# Shaping a minibinder for ribosomal protein uL29

The target is uL29, a protein of the large ribosomal subunit, here from Acidobacteriota. Its binding site is a helical surface where charged side chains border exposed hydrophobic ones.

Target sequence: MKRKEQLEQLREMDLEELQEQADALKESLFRLKFRKSLGVGEVVNDIRREKKTLARVYTVIRQLKRESVAAEKSENAQVS

Starting minibinder, 69 residues: SIRELRRQVEALIRFVRGLKDRRFFRKTIRYYIRQFEYRYRRLKRAGRYRERDARRVEELLRELKRLAQ

Structure prediction before any mutation:
Amino acid sequence: MKRKEQLEQLREMDLEELQEQADALKESLFRLKFRKSLGVGEVVNDIRREKKTLARVYTVIRQLKRESVAAEKSENAQVS
Amino acid sequence: SIRELRRQVEALIRFVRGLKDRRFFRKTIRYYIRQFEYRYRRLKRAGRYRERDARRVEELLRELKRLAQ
């Protein structure tokens, strides 16, 4: 899966949608890790992939929060 | 078998005790509890089990419910 394509999709989401994606991935990773601990199924590649996706979601969340803070500072400086 | 169910409940308890955010996963843990209880009732109805193993599974399920509060 292409990193660039995934980041483009994630950047089109707002913070609420991104948090929902992160929560869904955390739930999926819980289930996969428990199955791995039981020795049931081949889940190592799925875990690796979902960890990467979760990290990308958090990267975009942090970027959006940074941009929001910067925009507020710029607006406040102009108003004063 | 009830012995296999016991081992899986024990494994989930260990996994849950190691979690950083147990409250976030409460619904997921409760889902697994319901699945374990369903399997337990089926295994008891099927008939061949030691009473000691059944009591142990019941104890473990009570502990898991406590952890999921």

Two binder helices and their connecting loop gather around target F30 and F34, reaching D23, K26 and E27 at one end of the site and L38 at the other. Every structure and binding outcome here comes from computation rather than experiment. Mutations are always in the binder, and each round is compared with the running best, initially the starting design.

## Round 1

L to S at position 19 changes a loop residue touching target F30, while F to H at position 24 changes a ring against target D23, K26 and E27. The pair is predicted to be very damaging. No reliable pose emerges, perhaps because both replacements are less hydrophobic.

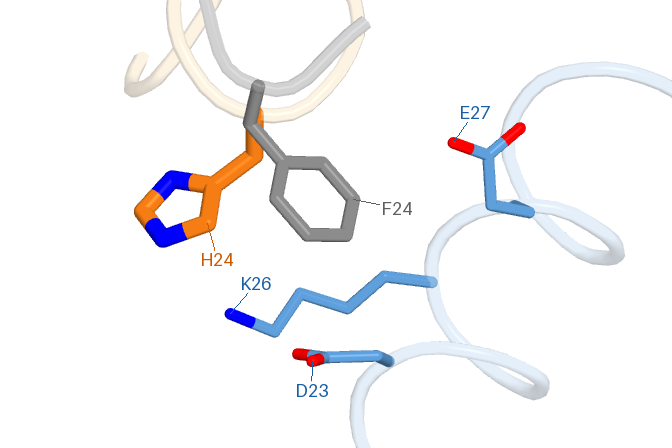
F to H at position 24 beside target D23, K26 and E27, with the old side chain gray, the new orange and target residues blue. In every panel, a dashed line is a polar contact in that particular model; only those that persist from model to model count as bonds in the text.

## Round 2

F to H at position 24 returns with D to W at position 21, a loop residue grazing target K26. The predicted loss is large. The binder cannot be placed confidently, and although histidine is a recurring suspect, it is never tested alone.

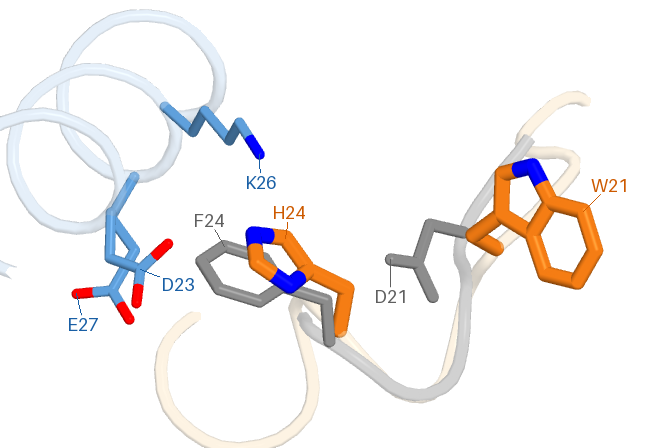
F to H at position 24 and D to W at 21, near target D23, K26 and E27.

## Round 3

In helix 1, Q to V at position 8 and L to I at position 12 alter contacts with target L38 and F34, respectively. This is predicted to weaken binding. I12 still meets F34, but V8 only brushes F34 and L38, suggesting insufficient reach.

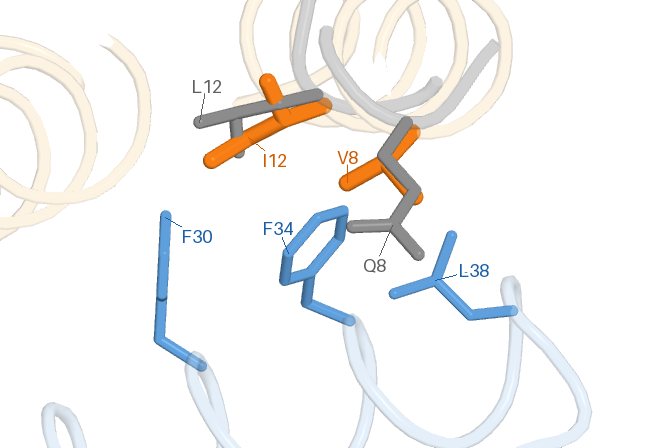
Q to V at position 8 and L to I at 12, near target F30, F34 and L38.

## Round 4

Helix 2 takes F to K at position 25 and T to K at position 28. F25 lies against target K26, E27 and F30, while T28 touches F30 and hydrogen-bonds to E27. A far weaker binder is expected. No convincing complex forms, possibly because charged lysines make poor neighbors for F30.

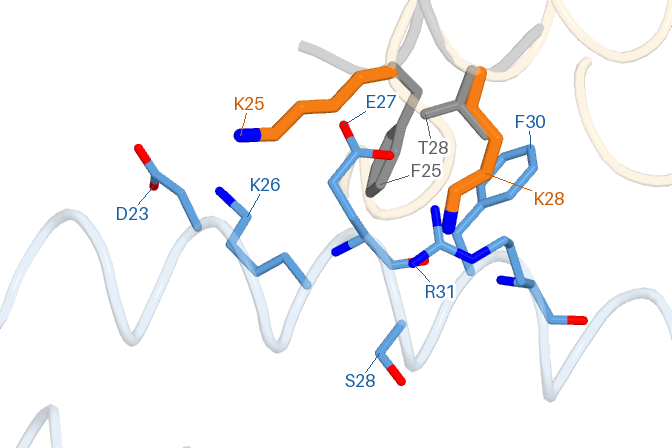
Lysines at positions 25 and 28, overlaid on the earlier pose beside target K26, E27 and F30.

## Round 5

L to Y at position 19 enlarges the loop residue on target F30, and F to I at position 36 replaces a helix 2 ring skimming target F34. Together they are predicted to be strongly deleterious. Without a dependable pose, the cause stays unclear.

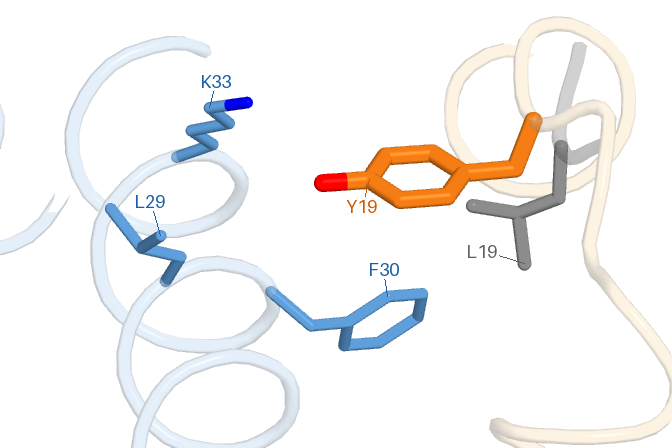
L to Y at position 19, near target L29, F30 and K33.

## Round 6

F to Q at position 15 replaces a helix 1 ring contacting target F30, K33 and F34. T to Q at position 28 lengthens the partner of target E27. Predicted binding weakens sharply. The placement is uncertain, plausibly because a polar amide covers the target's rings poorly.

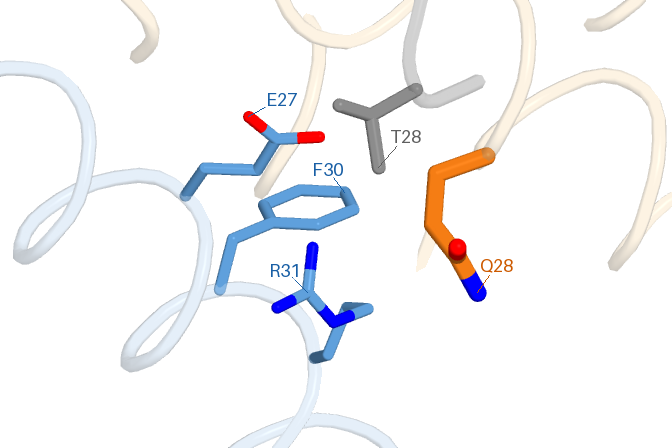
T to Q at position 28, near target E27, F30 and R31.

## Round 7

Q to N at position 8 shortens the side chain on target L38, and F to R at position 24 replaces the ring on the charged patch. The result is a predicted loss. N8 only grazes target F34 and L38. R24 forms a salt bridge with target D23 but lies against positively charged K26, which may offset the attraction.

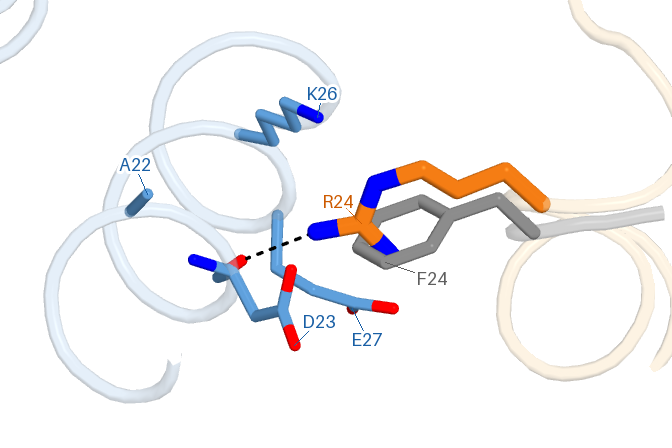
F to R at position 24, near target D23, K26 and E27.

## Round 8

L to A at position 12 trims a contact with target F34, and T to S at position 28 trims one with E27 and F30. This is predicted to be highly damaging. No trustworthy pose remains. Serine keeps a hydroxyl, so lost nonpolar surface seems the likelier cause.

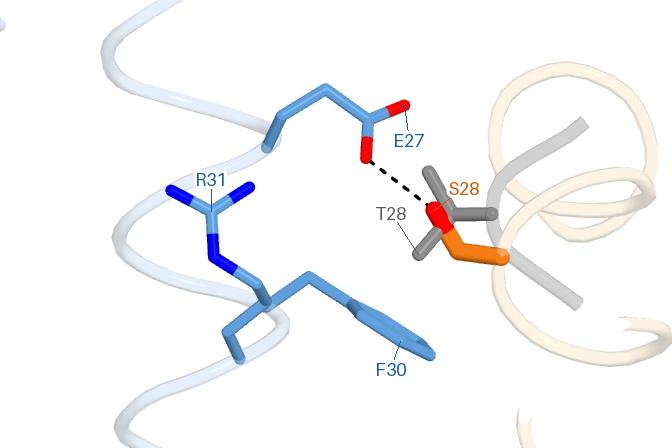
T to S at position 28, near target E27, F30 and R31.

## Round 9

L to S at position 19, beside target F30, now accompanies F to Y at position 24, on the charged patch. A large loss is predicted. The binding arrangement is unresolved. Tyrosine preserves the ring, which casts suspicion on serine without isolating it.

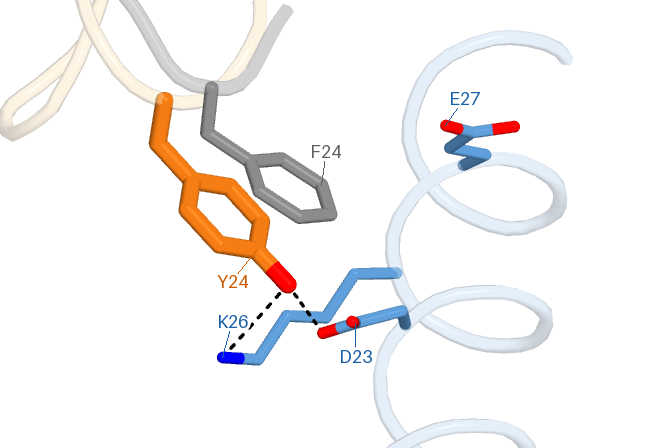
F to Y at position 24, near target D23, K26 and E27.

## Round 10

L to V at position 12 shrinks a neighbor of target F34, while Y to R at position 32 replaces a helix 2 ring touching F30 and F34. The variant is expected to bind far more weakly. It has no reliable placement, perhaps because both mutations strip hydrophobic cover from those rings.

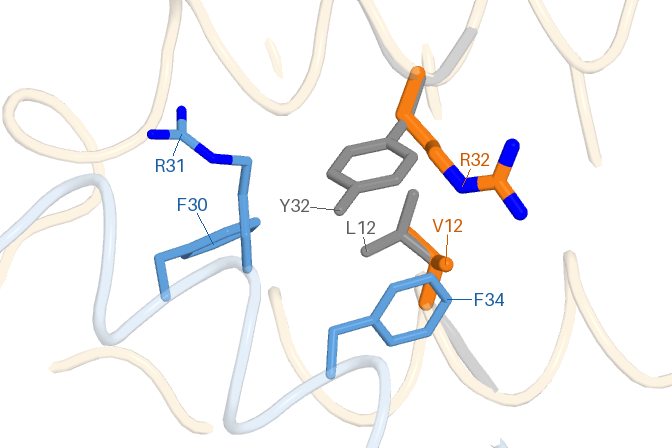
Y to R at position 32 and L to V at 12, overlaid on the earlier pose beside target F30, R31 and F34.

## Round 11

L to M at position 19 and T to K at position 28 both alter contacts with target F30. The combination is predicted to be severely deleterious. Lysine could in principle pair with target E27, but no credible pose supports that, and its charge may sit badly beside F30.

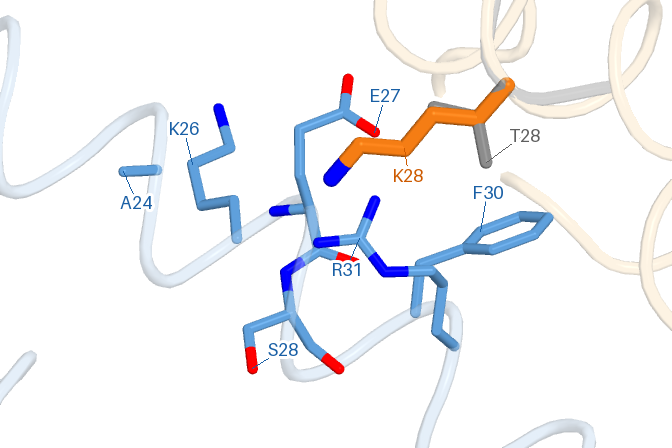
T to K at position 28, overlaid on the earlier pose beside target E27, F30 and R31.

## Round 12

F to I at position 15 replaces the ring on target F30, K33 and F34, and T to L at position 28 removes the hydroxyl bonded to target E27. This is predicted to strengthen binding and becomes the running best.

I15 keeps the same partners, and L28 rests against target F30 and R31. Binder L12 and V16 now reach F30 too, while binder F36 settles against F34. Closer hydrophobic packing probably outweighs the lost hydrogen bond, though neither mutation can be credited alone.

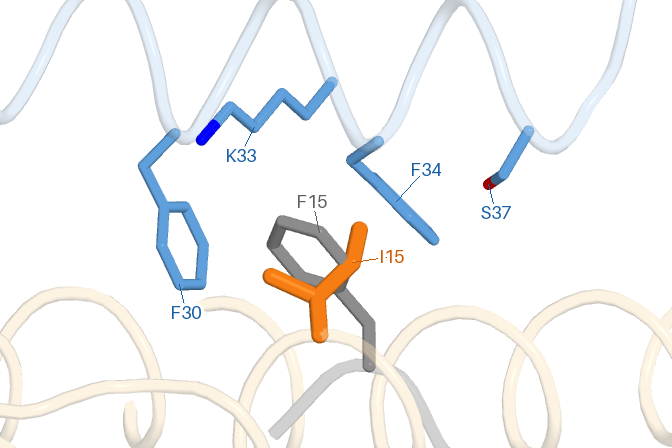
F to I at position 15, near target F30, K33, F34 and S37.

## Round 13

L to M at position 12 and I to L at position 15 reshape side chains on target F30 and F34, with position 15 also touching K33. The pair is predicted to be beneficial and is carried forward.

Both positions keep their partners, and binder L28 gains contact with target E27. Flexible methionine and differently branched leucine may fit the rings more comfortably, but the contacts alone say little about why.

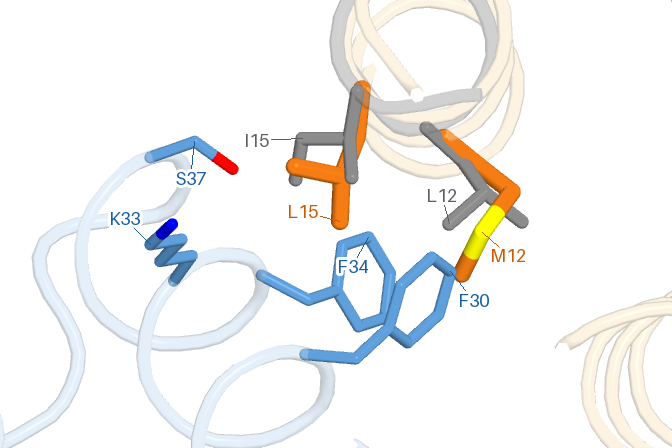
I to L at position 15 and L to M at 12, near target F30, K33 and F34.

## Round 14

R to E at position 23 and R to S at position 39 replace helix 2 arginines with no consistent target contact. The change is predicted to be neutral, so the running best stands. Neither new residue engages the target steadily, which probably explains the tolerance, although binder V16 loses contact with target F30.

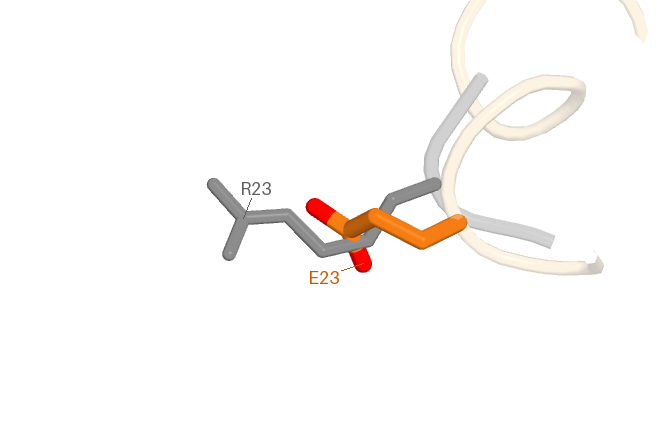
R to E at position 23, with no target residue close enough to draw.

## Round 15

R to H at position 7 and Q to D at position 8 both change neighbors of target L38, which R7 only brushes. A steep loss is predicted. H7 has no stable contact, while D8 still meets L38. A carboxylate against leucine may be costly, though the contacts hardly explain so large a drop.

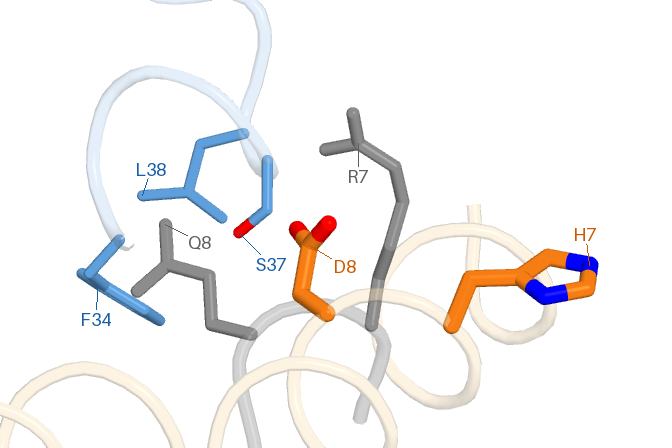
Q to D at position 8 and R to H at 7, near target F34, S37 and L38.

## Round 16

R to M at position 7, on the fringe of target L38, joins L to F at position 15, restoring the original ring against F30, K33 and F34. This is expected to be a weaker binder, and the running best stays.

F15 adds target S37, M7 makes no lasting contact, and the binder shifts. Binder D21 gains a salt bridge to target K33, L28 meets K26 and I29 meets F30. However, binder Q8 leaves L38, and V16 and L19 leave F30. The bulkier ring may displace its neighbors.

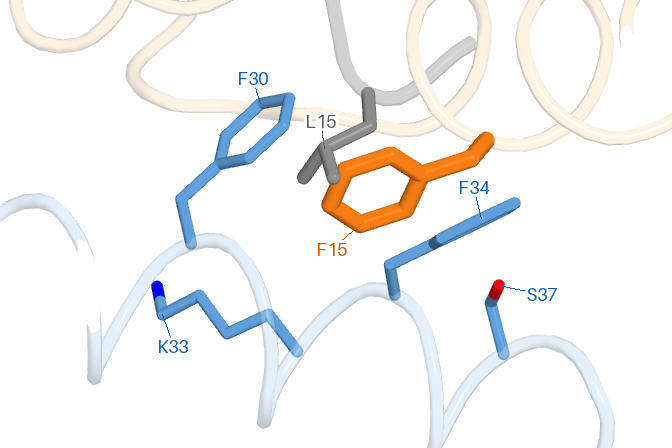
L to F at position 15, near target F30, K33, F34 and S37.

## What this target wants

The overall best design comes from round 13: SIRELRRQVEAMIRLVRGLKDRRFFRKLIRYYIRQFEYRYRRLKRAGRYRERDARRVEELLRELKRLAQ

It carries L to M at position 12, F to L at position 15 and T to L at position 28. It is predicted to bind far better than the start, with moderate confidence in the modelled interface.

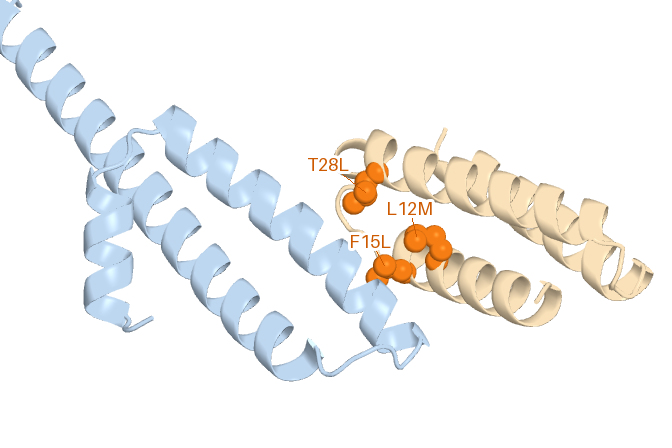
The final complex, with the target pale blue, the binder pale orange and side chains that differ from the start as orange spheres.

The predictions favor a hydrophobic cradle around target F30 and F34: methionine at binder position 12, leucines at 15 and 28, and support from A11, V16, L19, F25, Y32 and F36. At the edges, they favor keeping binder F24 across the charged patch and the long, neutral Q8 against target L38.

They disfavor variants that shorten positions 8 or 12, replace F24, or bring new charged or polar side chains against the target's rings. Because mutations came in pairs, these preferences remain inferences, but a snug nonpolar fit appears to matter more here than any single hydrogen bond or salt bridge.